How does a small protein take hold of a row of β-strands? Strands offer backbone groups that need hydrogen-bond partners in the right geometry, and between them lie side chains, some oily and some polar, that a partner has to accommodate. That was the problem posed by our target, a 3-keto-disaccharide hydrolase domain-containing protein from Ktedonobacter sp. Nothing was tested at the bench; every structure and every effect on binding was a model's prediction.

The target sequence: MNTNFSDFTYQVTMQIARGDFAGITFRGDDANSRYYSYIFAQDGSYILFLYTSGTHPKTLKSGTASQFNTSSGQSNDIGVVARGSSISLYANKQEIATVTDSTFSSGQIGTIVYNTGNAVEAVYSNLKVWTF

The starting minibinder, 82 residues long: MLRRLSYEEALRAARSGRFVIVEKVGDRITVRSFNDPEEALDAVEDALDEAERRERSGEPPMDMNFYLGPPGEVVVILIERQ

In silico complex, binder last:
């Protein structure tokens, strides 16, 4: 069953057990490689990407989240609050950034891993989505 | 775009090295992406063994899906909620 969300809170507990980057996607259309992606590295650095053609995403925001627990083997809660063009990024229930982008207004949610030549393993649990 | 594979298709596809296993138990989802065909084949067999073990023991079932990933670095797995 497909799920389609416009305005929402999307939260999940994530562990990057192996590999460089993992995270979540939202307001997506995977068949056309169109989505937002919010990914973390194990050192707490993060990127919010916008994919409109599938190969060269635009960076909407990046940084290092001190709120992210970088201890080996640790899980972190990550989340997005999307309301209209406002996109707020969270780590461990604390806001780390808010951006404005109106490219997509609705779509699917998902997970994303970024394999740059090394195997990736990401574990997700406690996935929750609430709409407004 | 990922395409879901049958077990037999998964064994044949694992030689590509760009292979994804998604395992679901309750609300836990594990996404694994491989580059090494031998590692991918081992993971497929391990997933099958674990699913059989859970079925025999009556533990919460493991739903697993095998995918051949597209060329490239990024793998997206859509979340389907019931």
């Amino acid at each position: 069953m497909n799920t389609n969300f416009s305005d929402f809170t999307y939260q999940v507990t994530m562990q990057i057990a192996r590999g460089d980057f993992a995270g979540i996607t939202f307001r997506g259309d995977d068949a056309n490689s169109r989505y937002y992606s919010y990914i973390f590295a194990q050192d707490g650095s993060y990127i919010l990407f916008l994919y409109t053609s599938g190969t060269h995403p635009k960076t909407l925001k990046s940084g290092t989240a001190s709120q992210f627990n970088t201890s080996s083997g640790q899980s972190n809660d990550i989340g997005v609050v999307a309301r209209g063009s406002s996109i707020s990024l969270y780590a461990n229930k604390q806001e780390i950034a808010t951006v404005t982008d109106s490219t997509f207004s609705s779509g699917q949610i998902g997970t994303i891993v970024y394999n740059t030549g090394n195997a990736v393993e990401a574990v997700y649990s406690n996935l929750k989505v609430w709409t407004f | 775009m990922l395409r879901r594979l049958s077990y037999e298709e998964a064994l044949r596809a694992a030689r590509s090295g760009r292979f994804v296993i998604v395992e679901k138990v309750g609300d836990r989802i594990t996404v694994r992406s491989f580059n090494d065909p031998e590692e991918a084949l081992d993971a497929v067999e391990d997933a099958l063994d674990e699913a059989e073990r859970r079925e025999r023991s009556g533990e919460p079932p493991m739903d697993m899906n095998f995918y051949l990933g597209p060329p490239g670095e990024v793998v997206v797995i859509l979340i389907e909620r019931q």

At the outset, the binder's second strand and adjoining loop paired with target V120, A122 and Y124. Its fourth strand and flanking loops ran along target I109 to N115. Each variant was built on the best design so far, which I'll call the working design.

Think of the first variant, M1N, I77N and I79A, as a predicted downgrade to binding. Binder positions 77 and 79 lost their backbone hydrogen bonds to target T111 and I109 and met Q108 instead. Target V113 changed backbone partners, from binder V75 to V74, suggesting that the strand had slipped out of register.

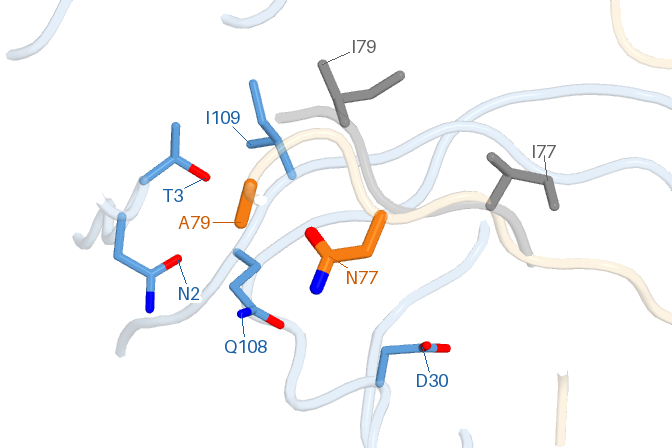
I79A and I77N near target T3, D30, Q108 and I109, with the old binder laid onto the new pose, old side chains gray, new ones orange and target residues blue. These views use one predicted model apiece and draw its polar contacts as dashes; the text goes by what most predictions agree on, which may be fewer bonds.

With I29L, V74P and L78N, predicted target engagement improved. In the loop before the fourth strand, P74 kept valine's contacts with target I112 and Y114 and added Y51, plausibly because proline rings sit well against aromatic faces. L29 kept its backbone bond to target Y124, and N78 touched target Q108 but no longer D30. All three were carried forward.

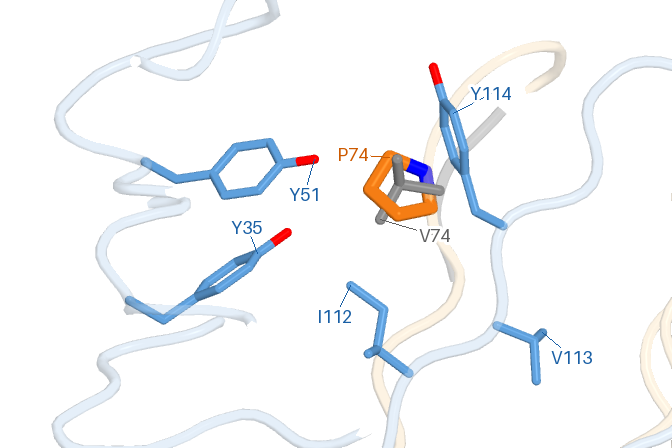
V74P beside target Y51, I112 and Y114.

Next, S33I and N78F: probably a neutral change, by the model's estimate. I33 traded a hydrogen bond to target N115 for contact with V113, and F78 spread across target G28, D30 and Q108. Binder N35 also lost its bond to N115, so new packing may simply have offset the losses. The working design stood.

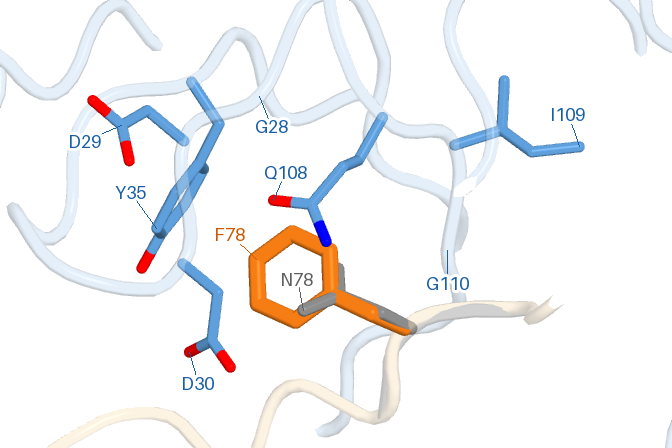
N78F near target G28, D30 and Q108.

Think of V31T with E39F as a step down in modelled binding. T31 kept valine's contacts in the second strand, though it brought a hydroxyl close to the target's nonpolar V113. F39, on a helix, gave up the salt bridge to target R18 and found no lasting replacement. Either substitution could have been responsible.

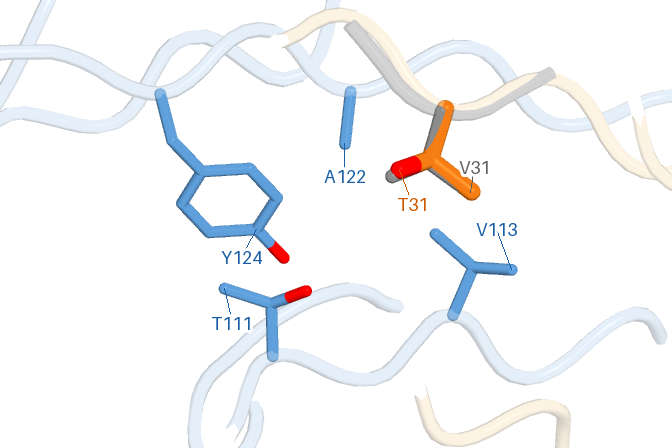
V31T among target T111, V113, A122 and Y124.

The computed effect of V31F, N78P and R81V on engagement was a large reduction. Yet F31 added contacts with target T111 and Y124, P78 added target D30, and V81 kept arginine's partners. Binder S33 did lose its bond to target N115, but the contacts hardly explained so large a drop. Crowding at 31 or proline within a strand might have contributed.

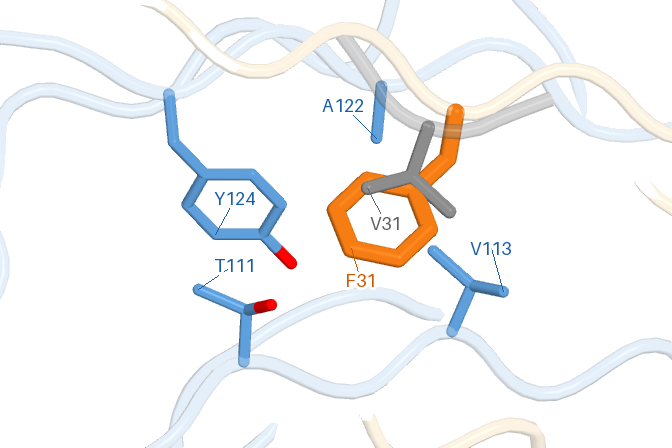
V31F among target T111, V113, A122 and Y124.

M1S, P74L and N78I gave what was predicted to be a worse binder. L74 no longer held target Y51, I112 or Y114, I78 left target Q108, and S1 exchanged target A31 for a glancing touch of D30. Losing proline's rigidity may have loosened the approach to the fourth strand.

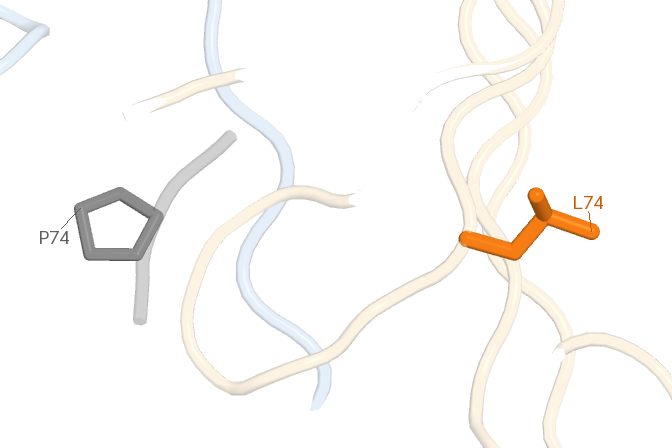
P74L, with the old binder laid onto the new pose and no target residue near enough to draw.

Think of S33D, P70R and V75A as a predicted upgrade. In its loop, D33 retained serine's interactions with target N115 and V120, added another bond to the V120 backbone, and reached target R18 through its own backbone. A75 kept its backbone bond to target V113 without valine's packing, and R70 made no lasting contact. Aspartate's richer network was a plausible cause, even with binder E39's salt bridge gone. All three entered the working design.

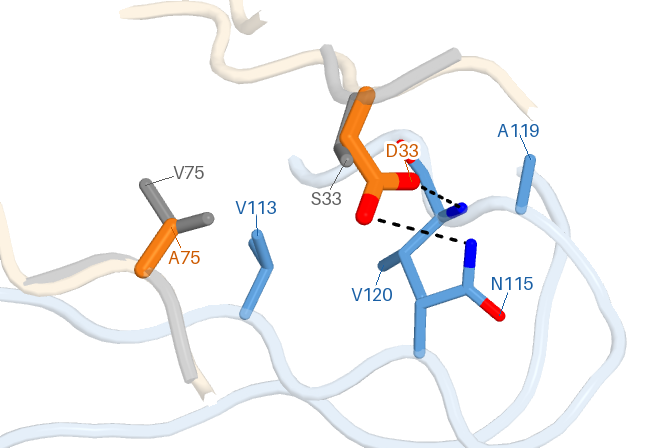
S33D and V75A near target V113, N115, A119 and V120.

With N35T and M64V, modelled engagement was comparable to the working design's. T35 lost asparagine's hydrogen bonds to target N115 and G117, while binder position 64 stayed out of the interface. Those bonds apparently counted for little here, and neither substitution was kept.

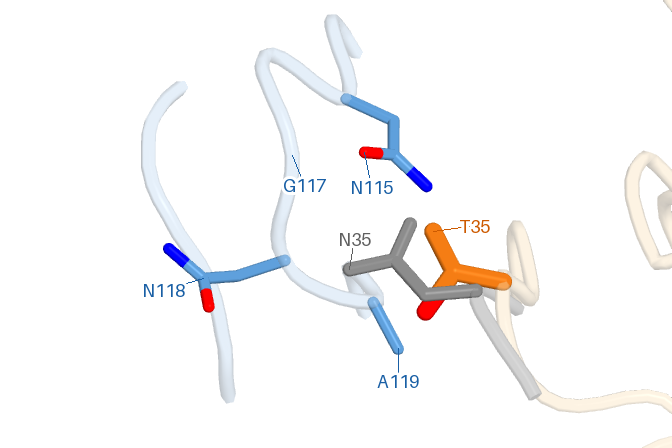
N35T beside target N115, G117 and A119.

Then L29I, P74V and I77V: probably a worse binder, according to the model. V74 turned from target Y51, I112 and Y114 to V113, and V77 lost its hydrogen bonds to target T111, as though the strand had shifted again. I29 kept its backbone bond to target Y124 but stopped resting against it.

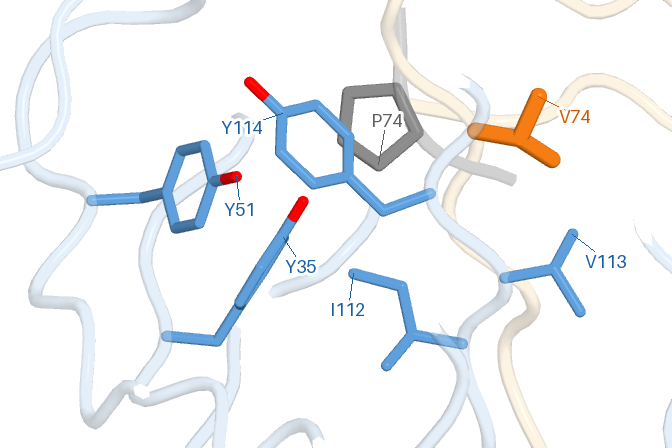
P74V near target Y51, I112, V113 and Y114.

Think of L29V, R32F and D33V as a loss for predicted binding. V33 touched target V113 but kept only the backbone pairing with V120 from aspartate's network. V29 lost its packing against target Y124, and F32 lay on target E121 as arginine had. Binder E39 regained its salt bridge, evidently without making up the difference.

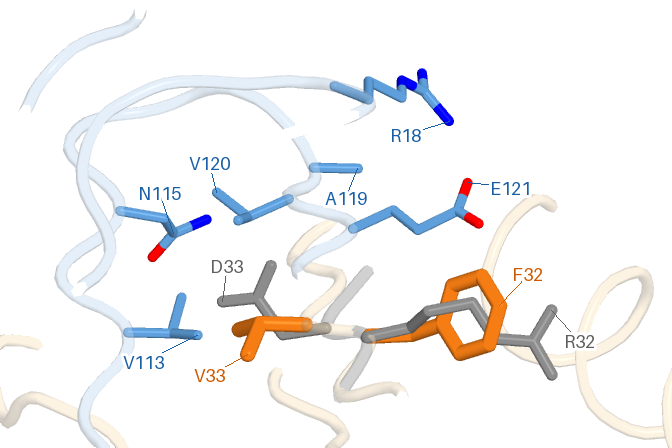
D33V and R32F near target R18, N115, V120 and E121.

R32L, D33L and I77Q together reduced computed engagement. L33 lay against target V113, Y114 and N115, but its side chain could not hydrogen-bond, which suggested that more contact was a poor exchange for polar partners. L32 still touched target E121, and Q77 kept the backbone pairing with target T111 while losing a further bond to it.

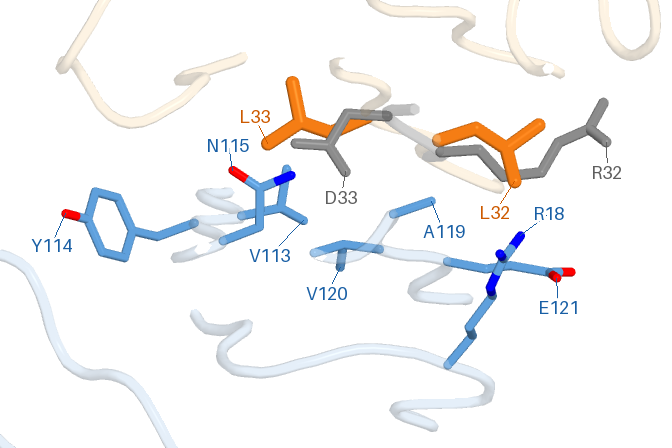
D33L and R32L near target V113, Y114, N115 and E121.

M1L, R18K and V76A were expected to be about neutral for binding. A76 let go of target T25 and D30 but still met target Y35 and I112, perhaps the more important partners. L1 added contact with target D30, and the binder's R18 had only grazed the target anyway. The working design was unchanged.

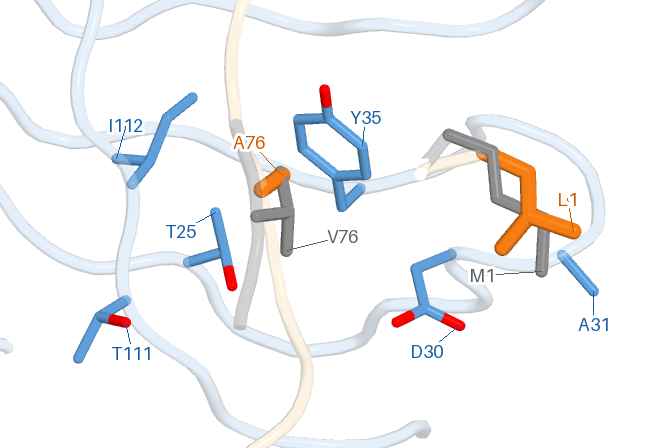
V76A and M1L near target T25, D30, A31, Y35 and I112.

Think of L29I, T30S and P74L as a large predicted downgrade. L74 lost target Y51 and only brushed I112 and Y114. In the second strand, I29 no longer packed against target Y124, and S30, lacking threonine's methyl, scarcely reached target E121 and V123. Loosening both binding segments at once could account for the size.

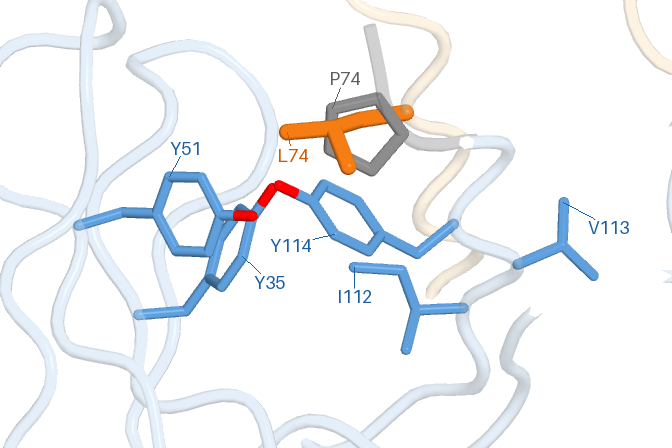
P74L near target Y51, I112 and Y114.

With R32H, A75L and V76S, modelled engagement fell sharply. L75 lost the backbone bond to target V113, possibly because leucine was too bulky to sit in register. S76 replaced valine's packing against target T25, D30, Y35 and I112 with a hydrogen bond to D30. H32 stayed against target E121.

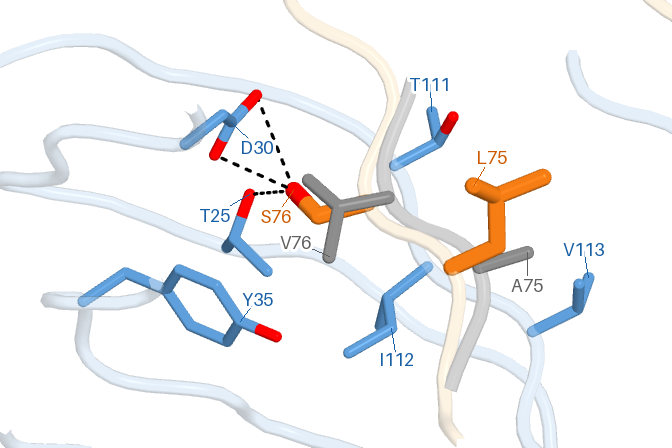
V76S and A75L near target D30, Y35, I112 and V113.

Next, F34Y and V76S: probably a weaker binder, the model indicated. Position 34 only skimmed target R18 and A119 with either ring, so suspicion fell on serine. It bonded to target D30 and still touched target Y35 and I112, much as alanine had, but a hydroxyl may have been costly to bury there.

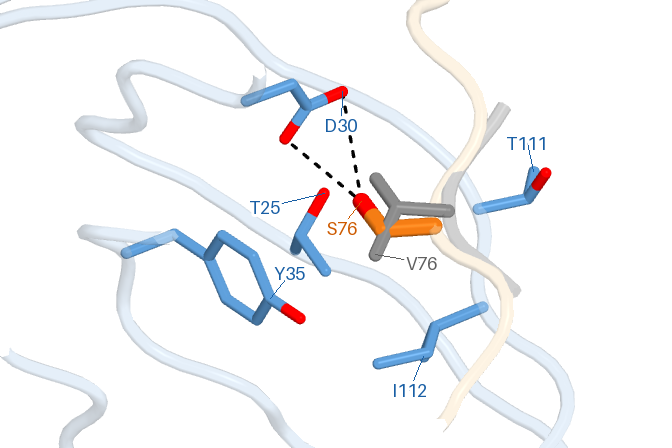
V76S among target T25, D30, Y35 and I112.

Think of V31N, D33T and I79V as a major setback for predicted binding. N31 bonded to target T111 but lost Y124 and put an amide against nonpolar V113. T33 kept a bond to target N115 while losing the one to target R18 and the extra one to V120. V79 lost contact with target G110. No single substitution could be blamed.

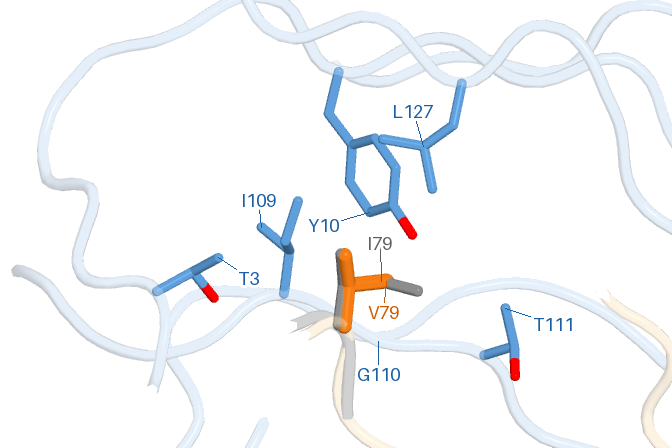
I79V near target T3, I109, G110 and L127.

The effect of R18E, D33A and I77V on computed engagement was a reduction. This time V77 preserved the bonds to target T111, and binder position 18 had little contact to lose. A33 retained only the backbone pairing with target V120, making the missing carboxylate the likeliest explanation.

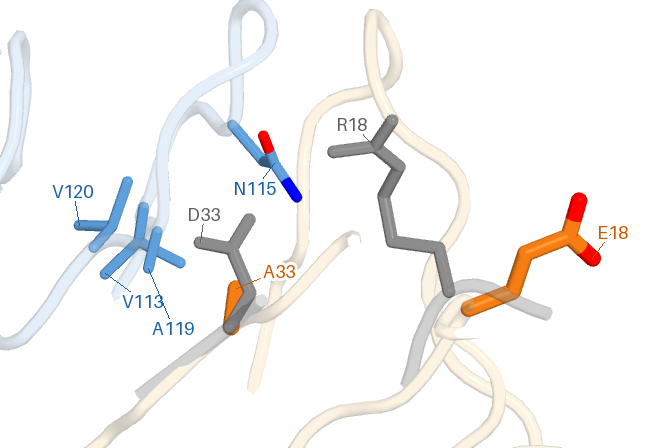
D33A and R18E with target V113, N115, A119 and V120.

D27S and N78T made what was probably a neutral change in modelled binding, and were not kept. Serine, like aspartate, only brushed target Y124, S125 and N126, and threonine rested on target Q108 as asparagine had.

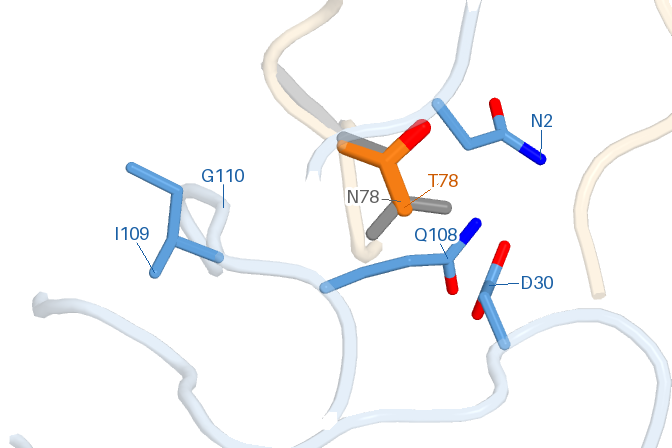
N78T near target D30, Q108 and I109.

Think of F19V and I79A as a predicted upgrade to binding. A79 gave up target G110 and L127 but nestled against target T3 and I109, keeping the backbone bond it had lost in the first variant. Binder M1 gained a backbone bond to target D30, Q82 bonded to target T111, and E39 recovered its salt bridge. Position 19 had no lasting target contact, so any contribution was presumably indirect. Both substitutions were kept.

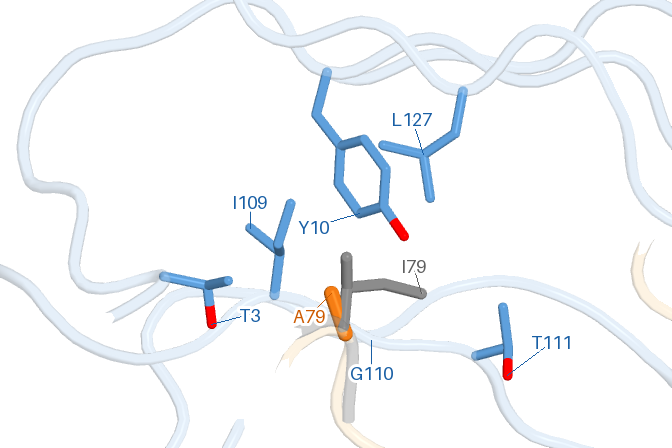
I79A near target T3, I109, G110 and L127.

That variant was the best overall, carrying F19V, I29L, S33D, P70R, V74P, V75A, L78N and I79A. It was predicted to bind far better than the starting design, with a confidently modelled interface.

Its sequence: MLRRLSYEEALRAARSGRVVIVEKVGDRLTVRDFNDPEEALDAVEDALDEAERRERSGEPPMDMNFYLGRPGEPAVINAERQ

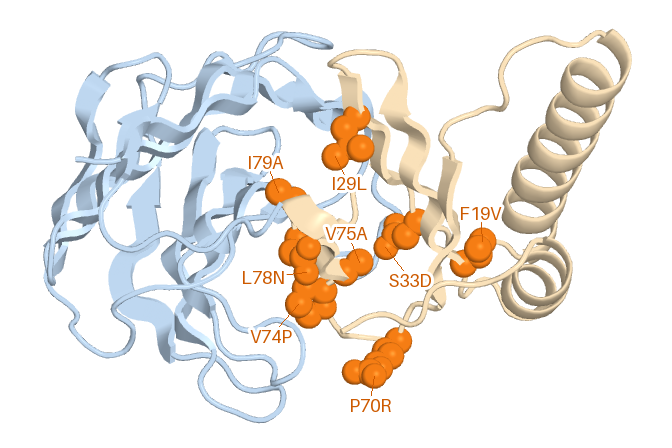
The whole final complex, with the target pale blue, the binder pale orange and side chains that differ from the start as orange spheres.

So what did this target want? Substitutions always came in groups, so the preferences at single positions are inferences. Above all, the predictions favored intact backbone pairing: binder 29, 31 and 33 with target Y124, A122 and V120, and binder 75, 77 and 79 with target V113, T111 and I109.

On that framework, they favored proline at 74 against target Y51, I112 and Y114, and aspartate at 33 to hydrogen-bond with target N115 and V120. They favored aliphatic side chains along the strands, namely leucine at 29, valine at 31, alanine at 75, valine or alanine at 76 and isoleucine at 77. Alanine sufficed at 79 when the pairing held. Position 78 accepted asparagine, threonine or phenylalanine, and the salt bridge from binder E39 was no reliable guide to the outcome.

The predictions went against variants that replaced P74 or D33, put polar side chains at 31, 76 or 77, added bulk with phenylalanine at 31 or leucine at 75, or set proline inside the strand at 78.